The binder covered a surface of a RidA family protein from Tissierellia bacterium made up of one helix, the loop following it, and neighbouring segments that included both ends of the chain. All structures and binding effects described here were computed rather than measured, and may be mistaken.

Target sequence: MKFHKIEGAKPSVGHYSTAVESNNMLFVSGQVPVNQMTGEIVEGDFKVQFLQVLNNLRNVLNSSGLDLENVVKMNVYITDSTKWTEANGIYKEFFGDHKPARTILPVPPLHKGYLVEVDAVAEYK

Starting binder sequence: GKRKRLTAAEIFLRNAKRYYKKMTPEQKKEFLKKYKEAKKKGKVPYAQAFPVFDKNGKIIKENYHLGVKN

Co-folded model of the target and the binder:
Amino acid sequence: MKFHKIEGAKPSVGHYSTAVESNNMLFVSGQVPVNQMTGEIVEGDFKVQFLQVLNNLRNVLNSSGLDLENVVKMNVYITDSTKWTEANGIYKEFFGDHKPARTILPVPPLHKGYLVEVDAVAEYK
Amino acid sequence: GKRKRLTAAEIFLRNAKRYYKKMTPEQKKEFLKKYKEAKKKGKVPYAQAFPVFDKNGKIIKENYHLGVKN
Repeated sequence: MKFHKIEGAKPSVGHYSTAVESNNMLFVSGQVPVNQMTGEIVEGDFKVQFLQVLNNLRNVLNSSGLDLENVVKMNVYITDSTKWTEANGIYKEFFGDHKPARTILPVPPLHKGYLVEVDAVAEYK
Repeated sequence: GKRKRLTAAEIFLRNAKRYYKKMTPEQKKEFLKKYKEAKKKGKVPYAQAFPVFDKNGKIIKENYHLGVKN
């Protein structure tokens, strides 16, 4: 079991790891729409926050020797169910031809007013 | 399956090349220094981008972290 973190990013302060590697898989903790260098929330609408979250996810993957093609499961949590179609469009553009197993789930308001959060599972090849 | 199978080292290098294209001359100089250091030690250069988005979702600035992986 190996605990991953991102060099150059602000360290986590909660009781969790950025990602955990076990049994040839990488389990990525919830990525939120913050600037990874400062930890500050990114001001903006749903699109801005979702792009930030997806980029934060990719940085975790890259730091762990993986990229988008290694993602096998995505969970996308949105606080406004009317954003589902927009989320799907941004998601499709981000992943291109790669289609992980996916859930987009409307949820009650997230911590600190985040509009979106993702977690993921990826696989080493 | 016959899927493309990149090692972690190959993925690190691919990502470093992608970000290098977007770097300023000063950032490229620092990256090349770390790249040479990595090769000398049998290691792989490591780069990540930390984008800043405008209100339209376009990247207006990229901050890079440069390092070395085994």

The binder's first helix lay against the target loop around Gly65 and Asp67, while its first strand ran along the target helix from Leu51 to Ser63. Each step edited the reference, meaning the best design so far, and was compared with it.

Step 1 introduced p.Tyr46His, and the predicted effect was neutral. In the first strand, tyrosine had rested on target Ser63, whereas the smaller histidine found no lasting partner. The binder shifted, trading some contacts for others, including a new salt bridge from its Arg5 to target Glu21. The reference was unchanged.

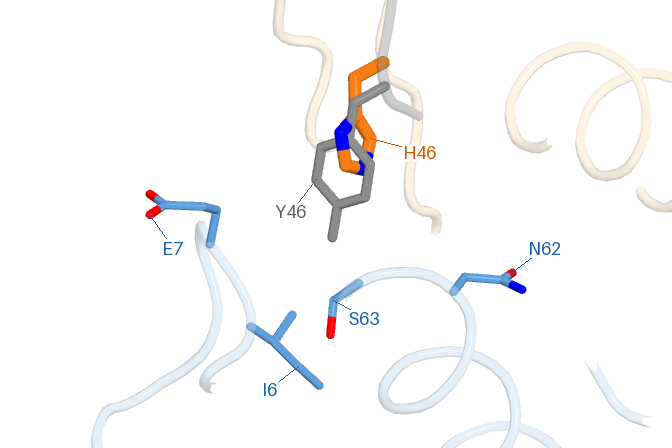
Edit p.Tyr46His near target Ser63, with the old side chain in gray, the new one in orange and target residues in blue. These views use one predicted model apiece and draw its polar contacts as dashes; the text counts only contacts that most of the models share.

Step 2 paired p.Arg3Leu with p.Phe53Lys, for a negative predicted effect. The variant could not be placed reliably on the target. Loop residue Arg3 had lacked a regular partner, but strand residue Phe53 had covered target Leu51 and Gln52, a patch where a charged lysine might substitute poorly for a ring.

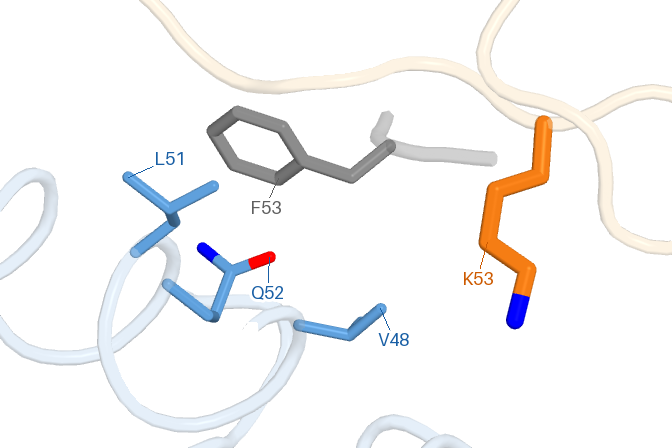
Edit p.Phe53Lys, overlaid on the reference pose, beside target Leu51 and Gln52.

For step 3, p.Ile11Asp, p.Arg18Phe and p.Tyr46Ala together had a negative predicted effect, leaving the binding arrangement uncertain. In the first helix, Ile11 had touched target Gly65 and Leu66, and Arg18 had paired with target Asp67 despite the nearby positive charge of target Arg58. Losing that salt bridge, adding an acid near Asp67 or removing the ring from target Ser63 could each have contributed.

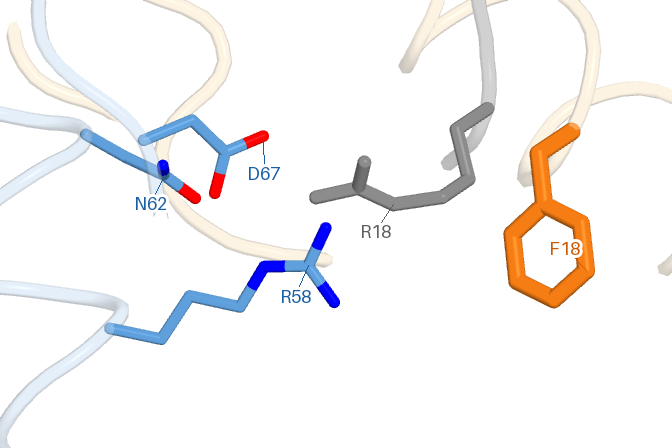
Edit p.Arg18Phe, overlaid on the reference pose, near target Arg58 and Asp67.

Step 4 combined p.Arg14Tyr, p.Phe53Tyr and p.Asp54Asn; the predicted effect was negative, with no dependable complex. Helical Arg14 had formed salt bridges to target Asp67 and Glu69, which tyrosine cannot reproduce. The other edits added a hydroxyl to the ring over target Leu51 and neutralized a loop residue grazing target Val48.

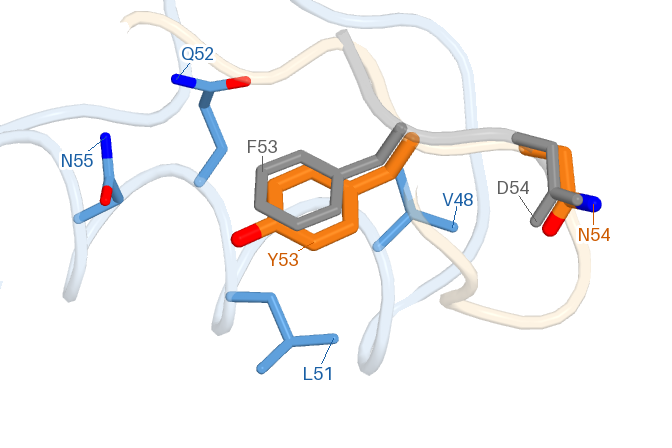
Edits p.Phe53Tyr and p.Asp54Asn near target Val48, Leu51 and Gln52.

In step 5, p.Ala8Pro and p.Ile11Thr had a positive predicted effect. Within the first helix, Pro8 kept alanine's contact with target Gly65 and also reached target Tyr124, while Thr11 still met target Gly65 and Leu66. Proline often suits the beginning of a helix and may have steadied this one, although the edits were not separated. Second-strand contacts with target Met37, Glu7 and Gly8 were lost. This variant became the reference.

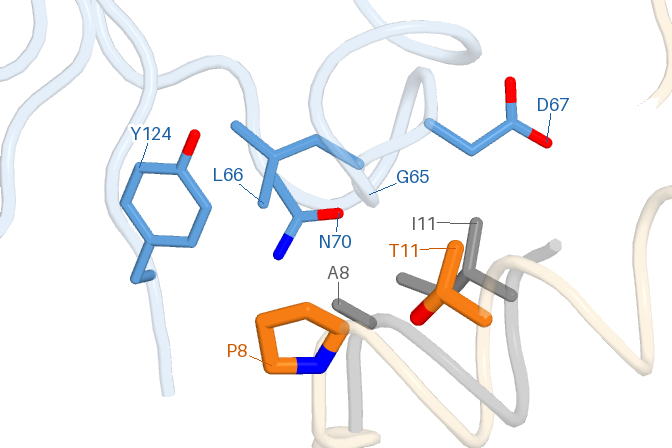
Edits p.Ala8Pro and p.Ile11Thr beside target Gly65, Leu66 and Tyr124.

Step 6 made p.Lys28Arg and p.Phe50Asn, and the predicted effect was strongly negative. No convincing placement emerged. Lys28, in the second helix, had made no consistent contact, whereas strand residue Phe50 had lain against target Gln36, Met37 and Asn59. A small amide probably could not replace that broad nonpolar surface.

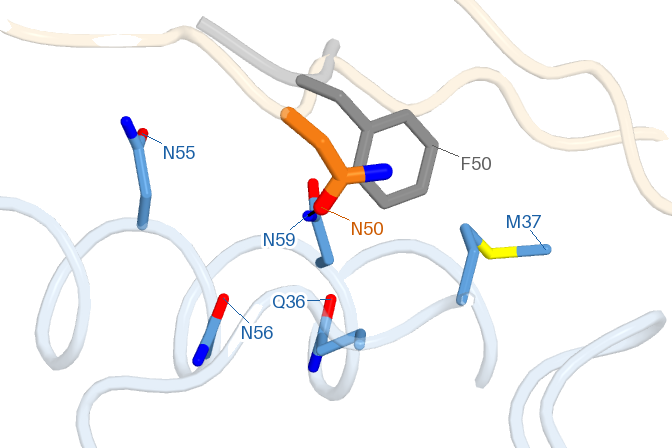
Edit p.Phe50Asn near target Gln36, Met37 and Asn59.

With p.Pro8Ala and p.Thr11Val in step 7, the predicted effect was negative and the binder's position unresolved. The edits removed the proline touching target Tyr124 and the threonine hydroxyl near target Gly65 and Leu66. Since the starting design had bound in the model with Ala8 and a nonpolar residue 11, the contacts did not fully explain this.

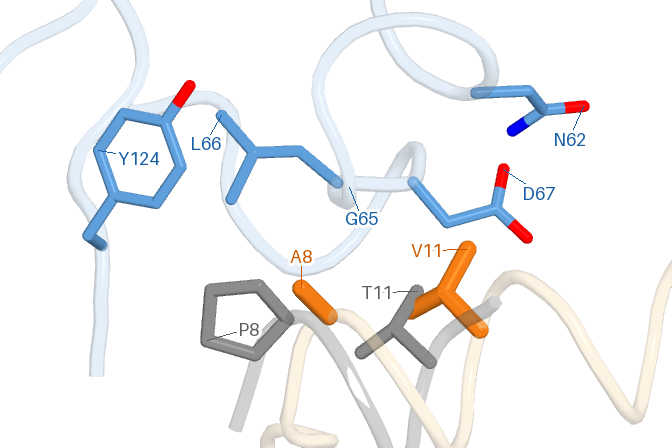
Edits p.Pro8Ala and p.Thr11Val near target Gly65, Leu66 and Tyr124.

Step 8 joined p.Gln48Tyr to p.Lys55Val, with a strongly negative predicted effect and no trustworthy complex. Gln48, in the first strand, had hydrogen-bonded to the backbone of target Asn59, and a rigid ring may have fitted poorly there. Loop residue Lys55 had only brushed target Asp45 and Val48.

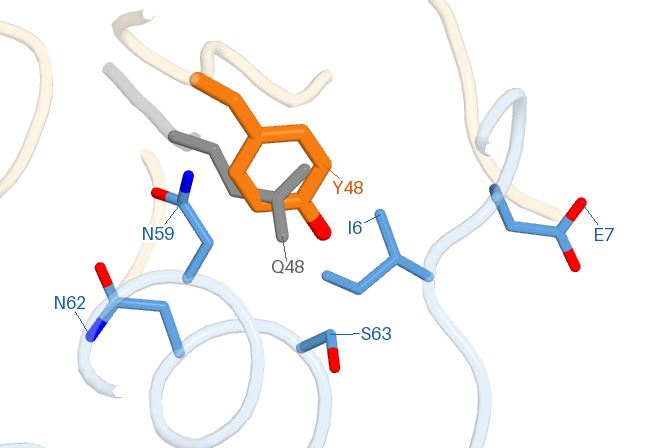
Edit p.Gln48Tyr among target Ile6, Asn59, Asn62 and Ser63.

The edits of step 9, p.Leu6Arg and p.Gln48Arg, had a strongly negative predicted effect. Their contacts could not be assigned with confidence. One put a positive charge on a loop residue that had skimmed target Lys125, risking repulsion; the other replaced the glutamine against target Asn59 with a longer, charged side chain.

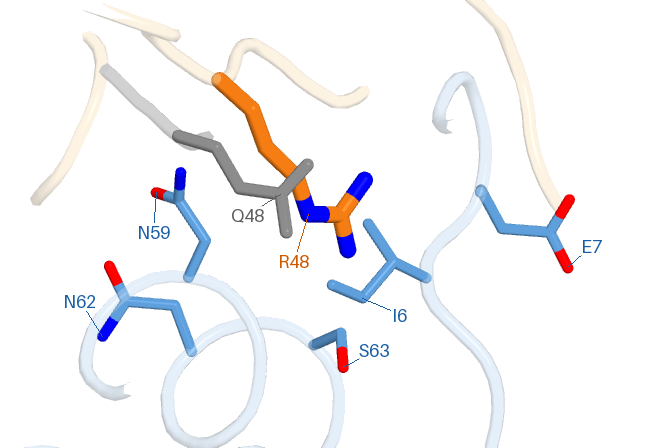
Edit p.Gln48Arg near target Ile6, Glu7 and Asn59.

Step 10 brought together p.Phe12Leu, p.Arg18Leu and p.Phe50Tyr. The predicted effect was strongly negative, and the docking was unreliable. The helix gave up both the ring covering target Ser63 to Gly65 and a salt bridge to target Asp67, while the strand ring beside target Met37 acquired a hydroxyl. No single cause could be identified.

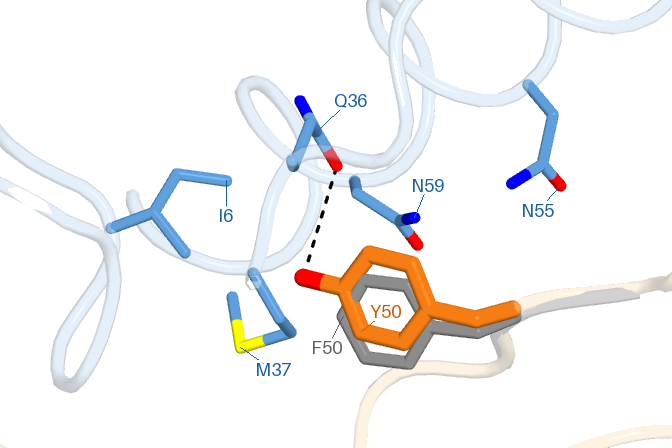
Edit p.Phe50Tyr near target Gln36, Met37 and Asn59.

In step 11, p.Phe12Tyr, p.Ala47Val and p.Asn56Asp produced a strongly positive predicted effect. Tyr12 preserved the ring's packing over target Ser63, Ser64 and Gly65 and added hydrogen bonds to the backbone of Ser63 and Gly65. Strand residue 47 and loop residue 56 remained marginal, near target Asn62 and Lys47 respectively. Binder Asn15 and Lys69 also gained hydrogen bonds, to the target's Leu66 backbone and His4. Tyrosine offered the clearest explanation, though it was not tested alone. All three edits were carried forward.

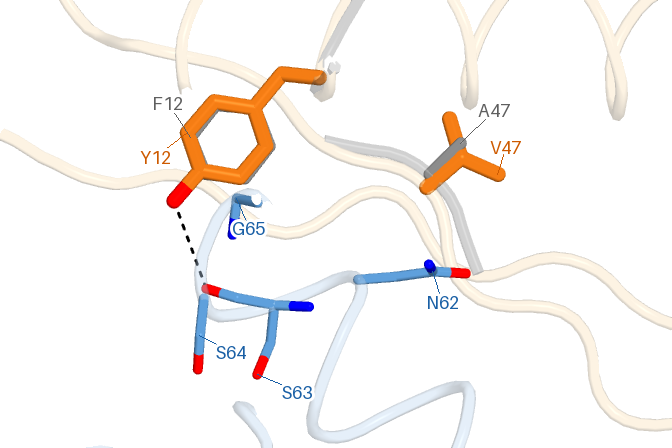
Edits p.Phe12Tyr and p.Ala47Val beside target Asn62, Ser63, Ser64 and Gly65.

Step 12 comprised p.Arg5Asp, p.Leu6Gln and p.Phe53Leu, whose predicted effect was negative. Reversing the charge at loop position 5 removed a salt bridge to target Glu123, a plausible cause, and binder Arg14 lost its pairing with target Asp67. Residue 6 stayed peripheral, and Leu53 still covered target Leu51.

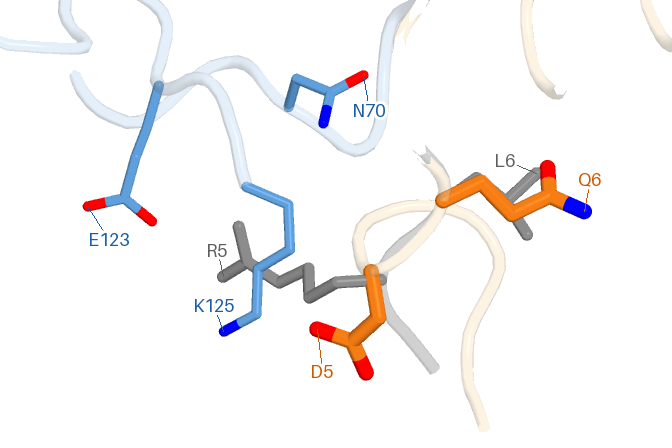
Edits p.Arg5Asp and p.Leu6Gln near target Glu123 and Lys125.

For p.Arg5Leu, p.Tyr46Asn and p.His65Asp in step 13, the predicted effect was strongly negative, without a credible placement. Leucine could not pair with target Glu123, and asparagine removed the ring from target Ser63. The new aspartate in the second strand may also have been repelled by target Glu7, which histidine had lightly touched.

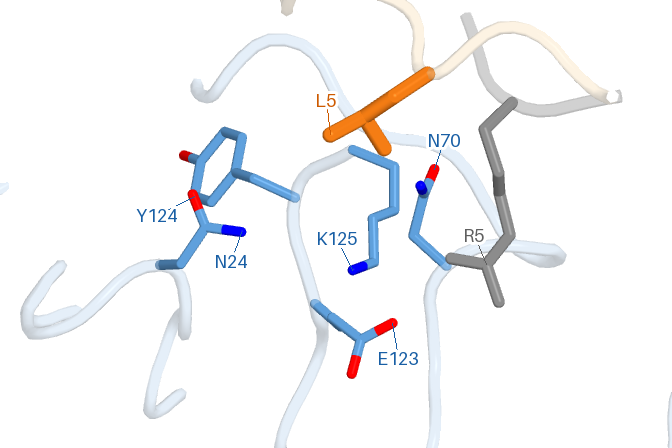
Edit p.Arg5Leu, overlaid on the reference pose, near target Glu123 and Lys125.

Step 14 made the single edit p.Gln48Leu, and the predicted effect was positive. Glutamine's hydrogen bond to the target Asn59 backbone disappeared, but leucine nestled among target Ile6, Asn59, Asn62 and Ser63. Filling this space with a compact nonpolar group apparently outweighed the lost bond. The variant became the reference.

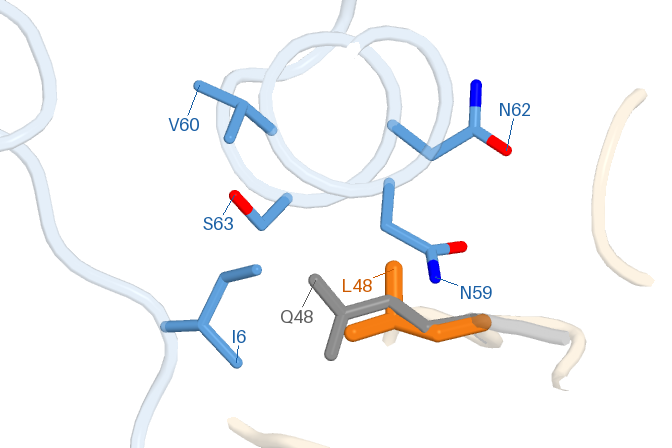
Edit p.Gln48Leu among target Ile6, Asn59, Asn62 and Ser63.

In step 15, p.Lys28Arg alone had a neutral predicted effect and was not retained. Neither side chain engaged the target from the second helix, suggesting that p.Phe50Asn had been the costly edit in step 6.

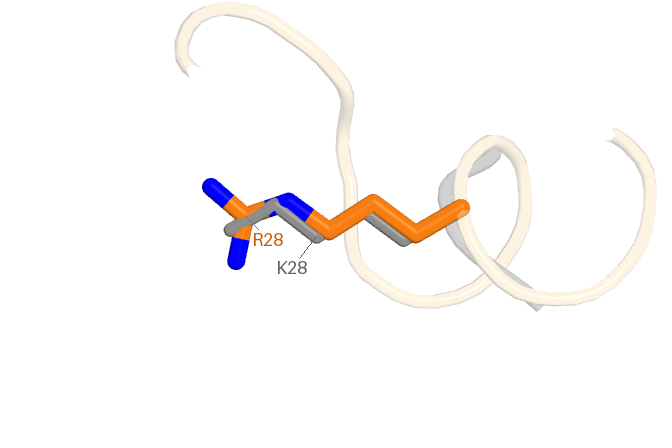
Edit p.Lys28Arg, with no target residue close enough to be drawn.

Step 16 tested p.Leu13Lys, with essentially no predicted effect. Although adjacent to Tyr12 in the first helix, this position made no sustained target contact with either residue. The reference stood.

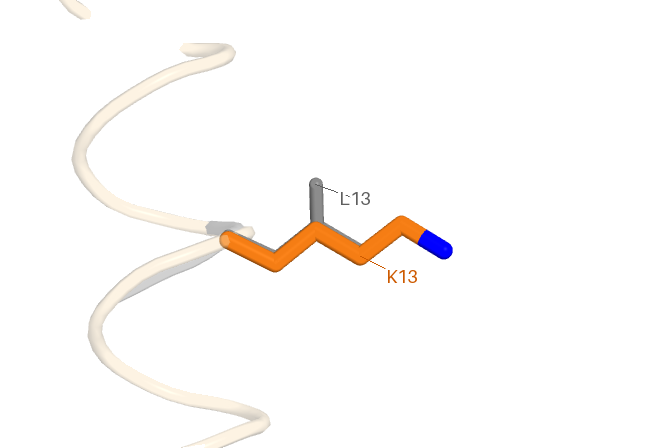
Edit p.Leu13Lys, with no target residue within drawing range.

Step 17 coupled p.Leu48Arg with p.Lys55Glu; the predicted effect was negative. Arg48 still touched target Ile6 and Asn59 and bonded to the target Glu7 backbone, but abandoned Asn62 and Ser63, suggesting a poorer fit. Residue 55 stayed at the fringe. Hydrogen bonds from binder Tyr46 to target Glu7 and from binder Lys69 to target His4 were also lost.

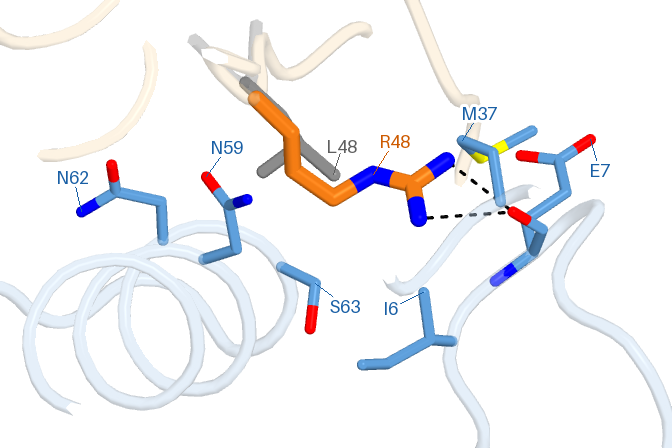
Edit p.Leu48Arg near target Ile6, Glu7, Asn59, Asn62 and Ser63.

In step 18, p.Phe50Asn and p.Val68Met gave a negative predicted effect. Asn50 exchanged packing on target Met37 for a hydrogen bond to target Asn59, probably a poor trade. In the second strand, residue 68 kept its backbone hydrogen bond to target Glu7.

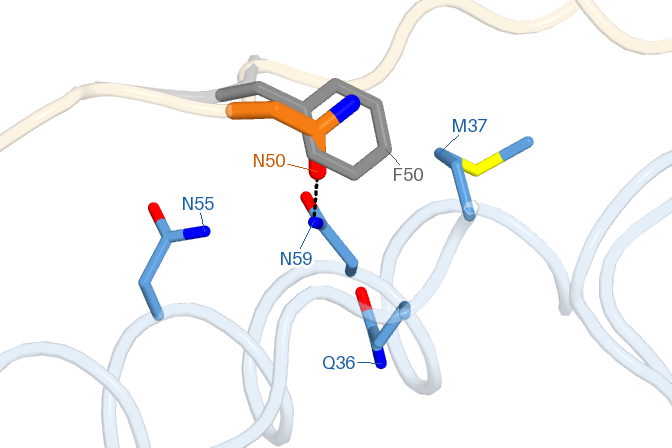
Edit p.Phe50Asn beside target Met37 and Asn59.

Step 19 combined p.Lys28Arg, p.Phe50Asn and p.Val52Thr, and the predicted effect was negative. Residues 28 and 52 stayed out of regular contact. Asn50 bonded to target Asn35 and Gln52 but left Met37. Although binder His65 now touched that methionine, as in step 18, this apparently did not compensate for the missing phenylalanine.

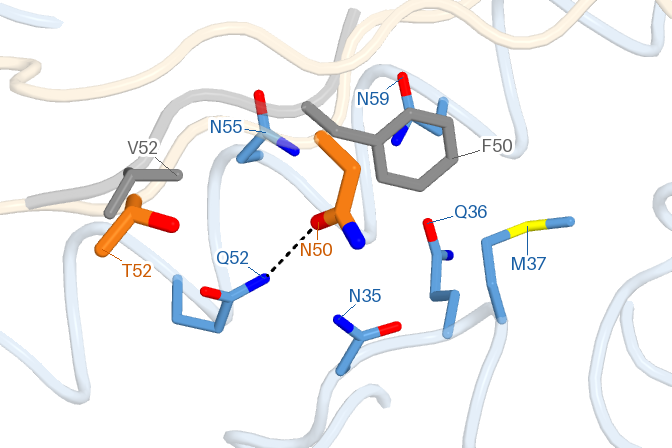
Edits p.Phe50Asn and p.Val52Thr near target Asn35, Met37 and Gln52.

The best design overall came from step 14 and carried p.Ala8Pro, p.Ile11Thr, p.Phe12Tyr, p.Ala47Val, p.Gln48Leu and p.Asn56Asp. Its predicted binding was far better than that of the starting design, and its interface was modelled with confidence.

Final binder sequence: GKRKRLTPAETYLRNAKRYYKKMTPEQKKEFLKKYKEAKKKGKVPYVLAFPVFDKDGKIIKENYHLGVKN

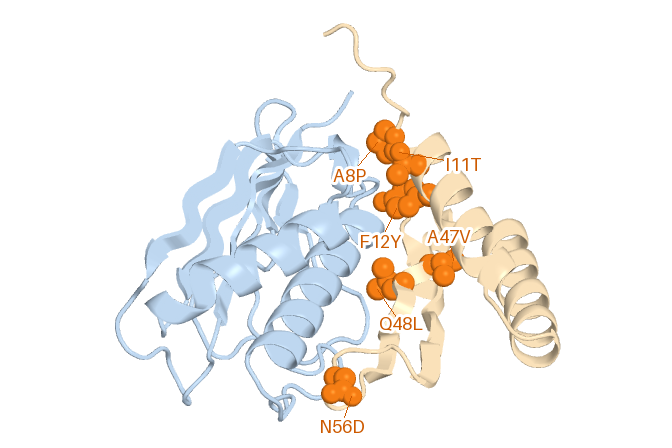
The final complex, with the target in pale blue, the binder in pale orange and side chains differing from the start as orange spheres.

Taken together, the predictions favored a binder helix with tyrosine at position 12, packing on target Ser63 to Gly65 and bonding to their backbone, alongside Pro8 against target Tyr124 and Thr11 against target Leu66. They favored positive side chains facing the target's acids: Arg5 for Glu123, Arg14 for Asp67 and Glu69, and Arg18 for Asp67. Along the binder strand they favored nonpolar groups, with leucine at 48 between target Ile6 and the target helix, and phenylalanines at 50 and 53 over target Met37 and Leu51. Binder positions 13 and 28 tolerated the substitutions tried alone. The changes to avoid were removal of those arginines, arginine or tyrosine at 48, and asparagine at 50, although each was seen only in combination with other edits.